# Recognition of a helix-turn-helix regulator by a nanobody

The target is a helix-turn-helix transcriptional regulator from Cytobacillus, or possibly one domain of it. The site under study lies across two helical stretches and the loops beside them, and the binder is a nanobody (VHH).

Target sequence: MGDNVYGNTGVNLKVLRLKNGLTQKEVAAATGLSHRTISNLENNKNFPQRGNLAKLAKLYGVTVEEITEANRKVEAPLE

Starting nanobody: QVQLQESGGGLVQPGGSLRLSCAASGTISSINVLGWYRQAPGKERELVASIFSDGITNYAESVEGRFTISRDNVKNTLYLQMNSLKPEDTAMYYCRDVLGSSWGQGTQVTVSS

Every structure and outcome here is a computational prediction, and none has been tested in the laboratory. Residues are numbered sequentially along each chain, not by an antibody scheme.

At the outset, the binder's framework residues Y37 and L47 meet target E26, while its CDR loops reach target N20, A30 to G32, K58 and L59. Each mutant carries substitutions in the binder and is compared with the reference, the best design up to that point.

## 1. F52Y and I56T

In CDR2, F52 rests against target K58 and L59, while I56 only grazes K58. The pair of substitutions is predicted to be favorable, and the mutant becomes the reference.

Y52 keeps the ring's contacts and adds a hydrogen bond to the target backbone at A30. T56 hydrogen-bonds to target K58. Either new hydroxyl could account for the gain.

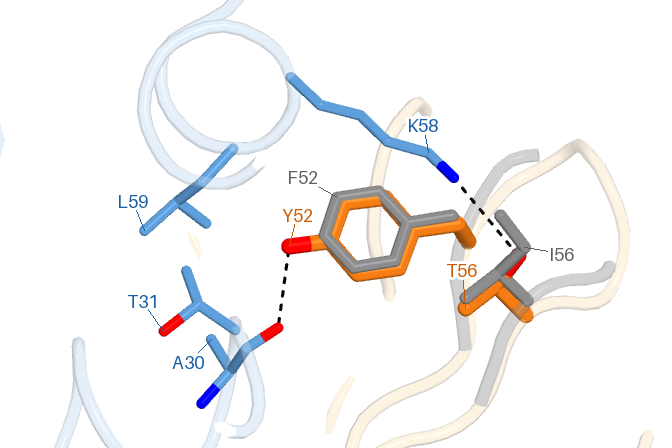
F52Y and I56T near target A30, T31, K58 and L59, with old side chains in gray, new ones in orange and target residues in blue. These views use one predicted model apiece and draw its polar contacts as dashes; only those that persist from model to model count as bonds in the text.

## 2. N32E and N58Q

N32, in CDR1, hydrogen-bonds to the target backbone at K58 and L59. N58, in CDR2, does so at A30 and G32 and also touches T31. Judged against the reference, the mutant's predicted hold on the target is far looser.

No reliable pose emerges. Both replacements are longer, which could spoil closely spaced backbone bonds, but their effects cannot be separated.

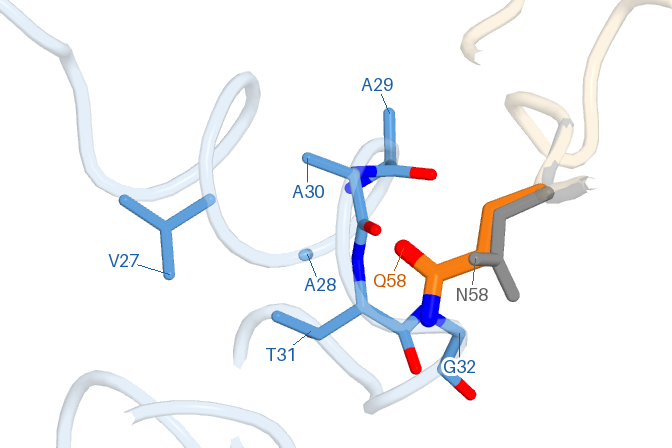
N58Q, overlaid on the earlier design's pose, beside target V27 to G32.

## 3. Y52Q

Y52 lies against target K58 and L59 and bonds to the backbone of A30. With glutamine here, the predicted affinity declines sharply.

The complex is no longer modelled with confidence. Glutamine can form hydrogen bonds, but it lacks the broad, rigid face that probably holds this part of CDR2 against the target.

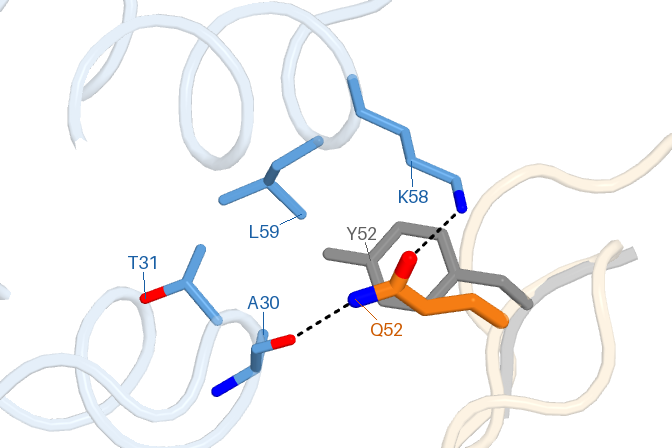
Y52Q with target A30, T31, K58 and L59.

## 4. T56V and V98L

T56 hydrogen-bonds to target K58, and V98, in CDR3, lightly brushes target L22 and L59. Against the reference, these substitutions are predicted to make a better binder, and both are carried forward.

V56 trades the hydrogen bond for nonpolar contact with K58. L98 extends its light touch to target N20 and A30, and framework E44 gains a salt bridge to target K25. A better hydrophobic fit is plausible, though neither substitution can take sole credit.

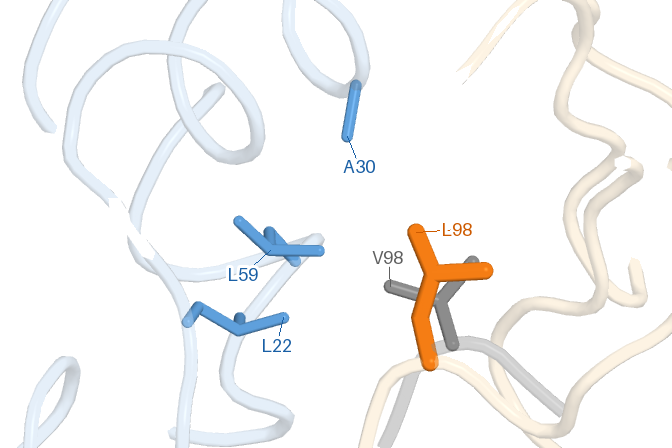
V98L with target L22, A30 and L59.

## 5. N58D and L98A

N58 bonds to the target backbone at A30 and lies against A30 and T31. L98 skims target N20, L22, A30 and L59. The combination is predicted to be strongly unfavorable.

It yields no dependable pose. Aspartate cannot donate a hydrogen bond to a backbone carbonyl, and alanine removes most of leucine's bulk, so either could be responsible.

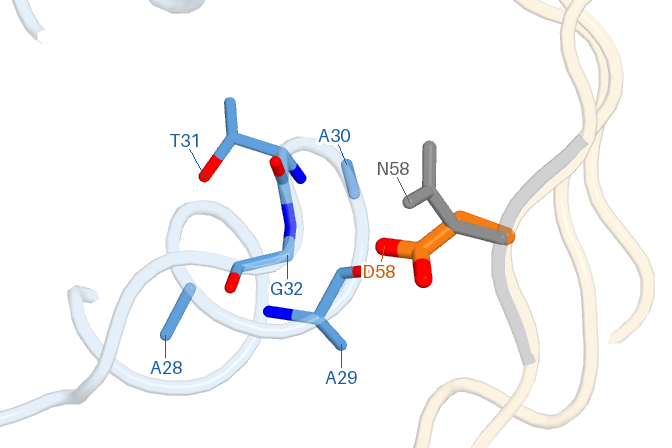
N58D, overlaid on the earlier design's pose, beside target A28 to G32.

## 6. D54E and L99Q

D54, in CDR2, forms a salt bridge with target K58, and L99, in CDR3, leans on target N20. The mutant's computed hold on the target is much looser than that of the reference.

E54 retains the salt bridge, and Q99 bonds to the backbone of target L59. Binder V33 and L98 settle against L59, but N32 loses its bond to that residue and Y52 its packing there. Y37 also loses its hydrogen bond to target E26. The rearrangement appears to cost more than it returns.

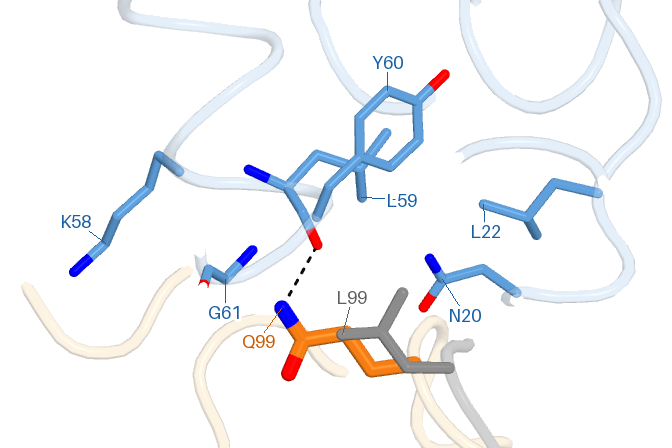
L99Q with target N20, L22 and K58 to G61.

## 7. L99D

L99, in contact with target N20, now changes alone. For the aspartate mutant, the predicted affinity falls steeply.

No placement of the binder is trustworthy. A short, charged side chain probably fits poorly near the target's hydrophobic L22 and L59, where it would have to shed water.

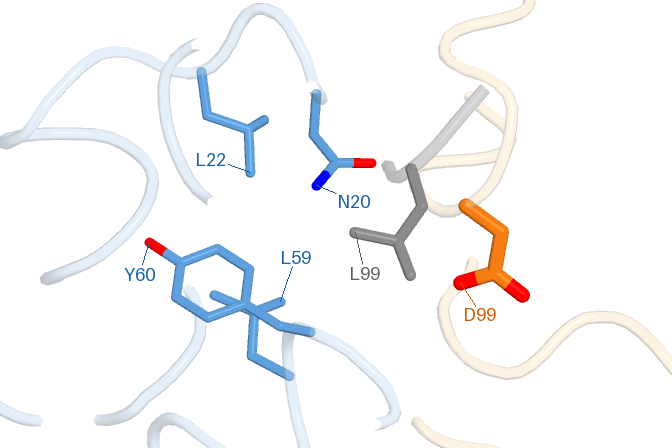
L99D, overlaid on the earlier design's pose, with target N20, L22, L59 and Y60.

## 8. N58M

N58 touches target A30 and T31 and hydrogen-bonds to the backbone of A30. Methionine is predicted to leave the nanobody a better binder, and this mutant becomes the reference.

M58 gives up the bond and simply rests on A30. In the framework, R45 gains a salt bridge to target E26 as Y37 loses its hydrogen bond to it. The asparagine's bond is evidently dispensable, and the gain may come from nonpolar contact with alanine or from the framework's adjustment.

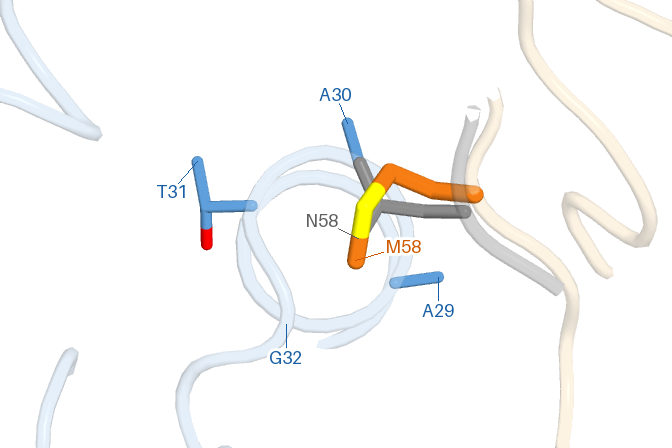
N58M beside target A29 to G32.

## 9. D54Y

D54 pairs with the positive charge of target K58. Tyrosine in its place is predicted to be highly unfavorable.

The binder's position becomes uncertain. The substitution removes the charge and adds a large ring, and either change could disrupt the fit around the lysine.

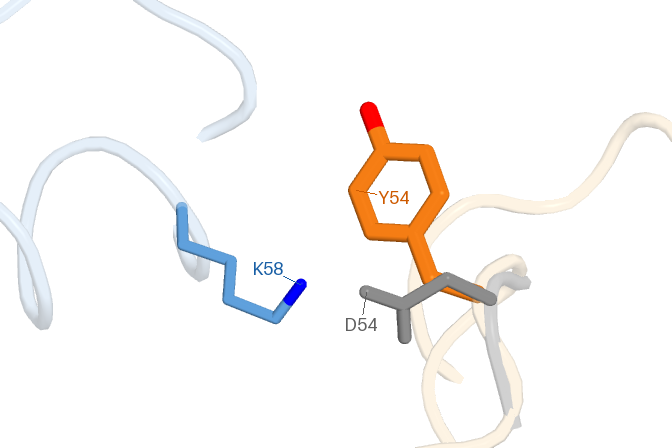
D54Y, overlaid on the earlier design's pose, with target K58.

## 10. V56T and L99R

V56 lies against target K58, and L99 now contacts both N20 and Y60 of the target. Relative to the reference, the mutant's predicted hold is looser.

T56 restores the hydrogen bond to K58, while R99 keeps leucine's contacts and bonds to the backbone of Y60. At target E26, the Y37 hydrogen bond returns and the R45 salt bridge disappears. Arginine's long hydrocarbon stem may partly stand in for leucine, but the added hydrogen bonds bring no net benefit.

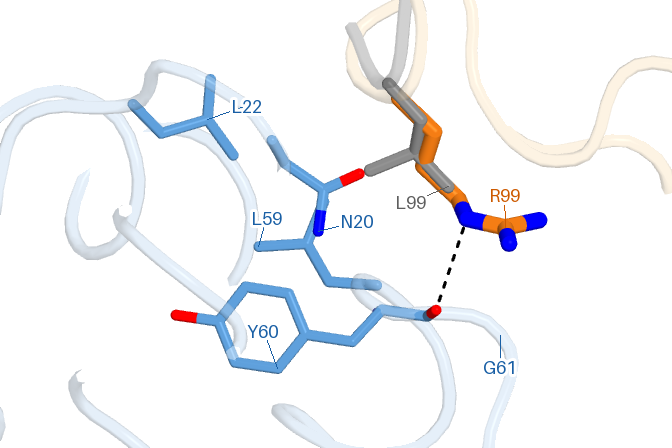
L99R with target N20, L22 and L59 to G61.

## 11. L98I

L98 makes only glancing contact with target N20, L22, A30 and L59. For its isomer, isoleucine, the modelled affinity drops greatly.

I98 still brushes L22 and L59 but no longer reaches N20 or A30. Such slight contacts hardly explain so large a loss. Branching nearer the backbone may alter how CDR3 sits.

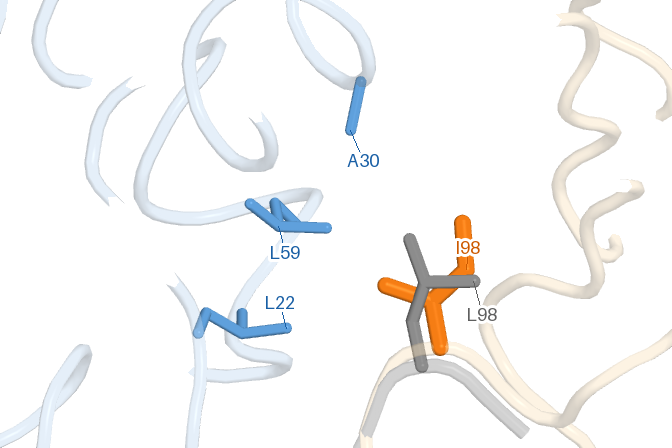
L98I with target L22, A30 and L59.

## 12. D54E

The salt bridge partner of target K58 is lengthened by a methylene group, this time with no accompanying substitution. The result is predicted to be a far poorer binder than the reference.

No confident pose is found. Glutamate can reach the lysine, as mutant 6 shows, so charge alone seems insufficient, and aspartate's shorter length probably matters too.

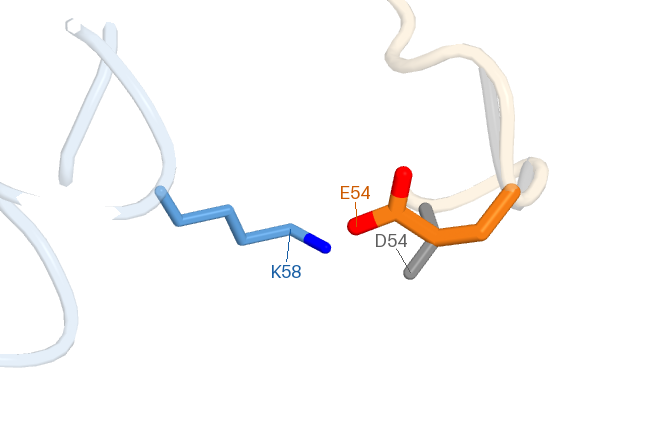
D54E, overlaid on the earlier design's pose, with target K58.

## 13. V56L and L98R

V56 sits against target K58, and L98 grazes the patch around target L22 and L59. Together, the substitutions are predicted to be very unfavorable.

The mutant has no well-defined pose. Arginine brings charge to a largely nonpolar patch, and leucine may crowd K58, but the blame cannot be assigned.

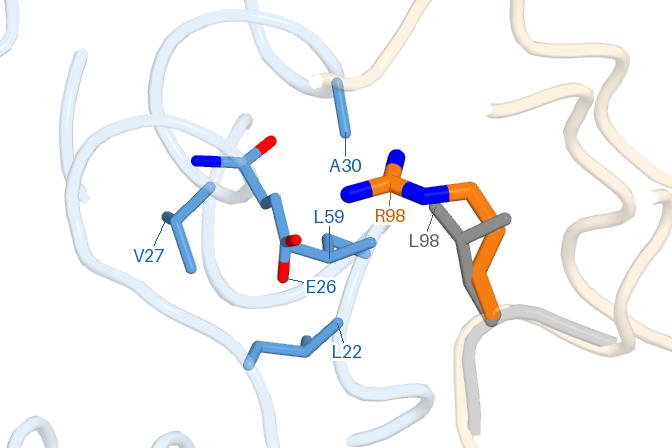
L98R, overlaid on the earlier design's pose, with target L22, E26, V27, A30 and L59.

## 14. N32R and D54Q

N32 bonds to the target backbone at K58 and L59, while D54 pairs with the K58 side chain. The mutant's expected hold on the target is far looser than the reference's.

Its pose cannot be established. Removing an acid and adding a base near the lysine could turn attraction into repulsion, and arginine may be too long to reproduce asparagine's bonds.

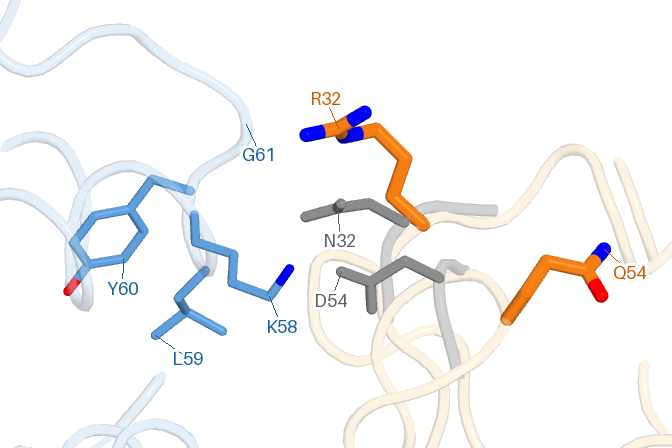
N32R and D54Q, overlaid on the earlier design's pose, with target K58 to G61.

## 15. Y52W and M58V

Y52 spans target K58, L59 and the backbone of A30, and M58 rests on A30. For this mutant, the predicted affinity declines markedly.

W52 preserves tyrosine's interactions and also touches target T31, while V58 still meets A30. At target E26, however, R45 loses its salt bridge and L47 its contact, although Y37 regains its hydrogen bond. The altered shape of CDR2 may shift the framework unfavorably.

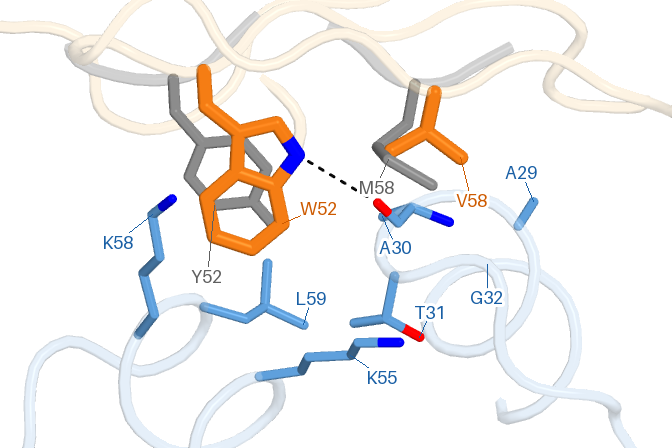
Y52W and M58V with target A29 to G32, K55, K58 and L59.

## 16. Y52I

Y52 supplies a ring against target K58 and L59 and a hydrogen bond to A30. Isoleucine is predicted to make the nanobody a much poorer binder.

No credible pose remains. Together with Y52Q, this suggests that neither polarity nor hydrophobicity alone replaces the ring's shape and reach.

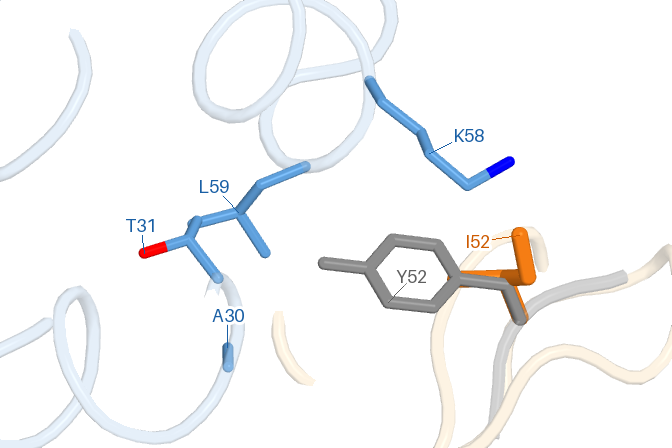
Y52I, overlaid on the earlier design's pose, with target A30, T31, K58 and L59.

## 17. L99S

L99 nestles against target N20 and Y60. Serine here is predicted to be strongly unfavorable.

The complex cannot be placed with assurance. Since uncharged serine fares badly as aspartate does, the loss of leucine's nonpolar bulk is the likely common cause.

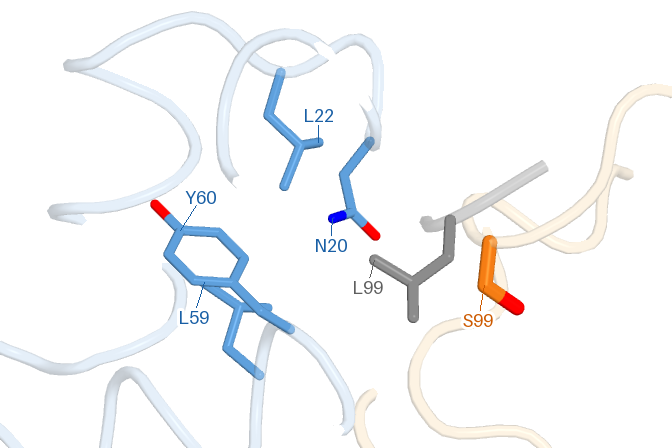
L99S with target N20, L22, L59 and Y60.

## The resulting design

Mutant 8 is the best overall, carrying F52Y, I56V, N58M and V98L relative to the start. It is predicted to bind far better than the starting nanobody, and its interface is modelled with confidence.

Final sequence: QVQLQESGGGLVQPGGSLRLSCAASGTISSINVLGWYRQAPGKERELVASIYSDGVTMYAESVEGRFTISRDNVKNTLYLQMNSLKPEDTAMYYCRDLLGSSWGQGTQVTVSS

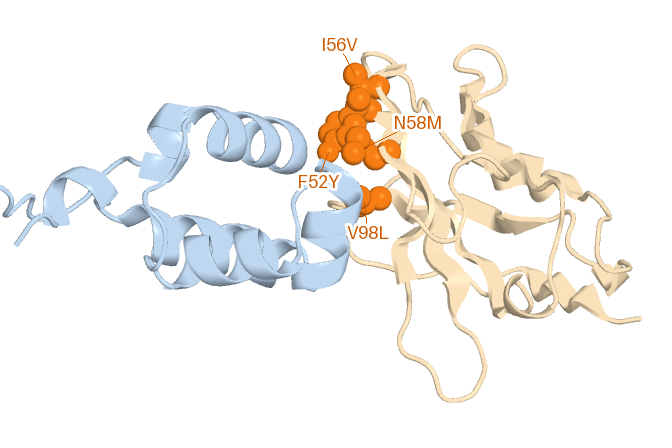
The whole final complex, with the target in pale blue, the binder in pale orange and the side chains that differ from the start as orange spheres.

## What the target asks of a binder

Around target K58 and L59, the predictions favor a closely fitted group of binder residues: tyrosine at 52, which also bonds to the backbone of A30, aspartate at 54 for the salt bridge, and valine at 56. Asparagine at 32 supplies backbone hydrogen bonds, although its replacements are tested only alongside other substitutions.

Elsewhere they favor nonpolar side chains of particular shapes: methionine at 58 against target A30, leucine at 98 near target L22 and L59, and leucine at 99 against target N20 and Y60. The unchanged framework completes the interface, with E44 pairing with target K25, R45 pairing with E26 and bonding to the backbone of G21, and Y37 and L47 lying against the same helix as E26.

The predictions argue against removing the ring at 52, replacing aspartate at 54, or putting small polar or acidic residues at 99. Even the conservative D54E and L98I carry large predicted costs, and an added hydrogen bond is no assurance of a better predicted fit.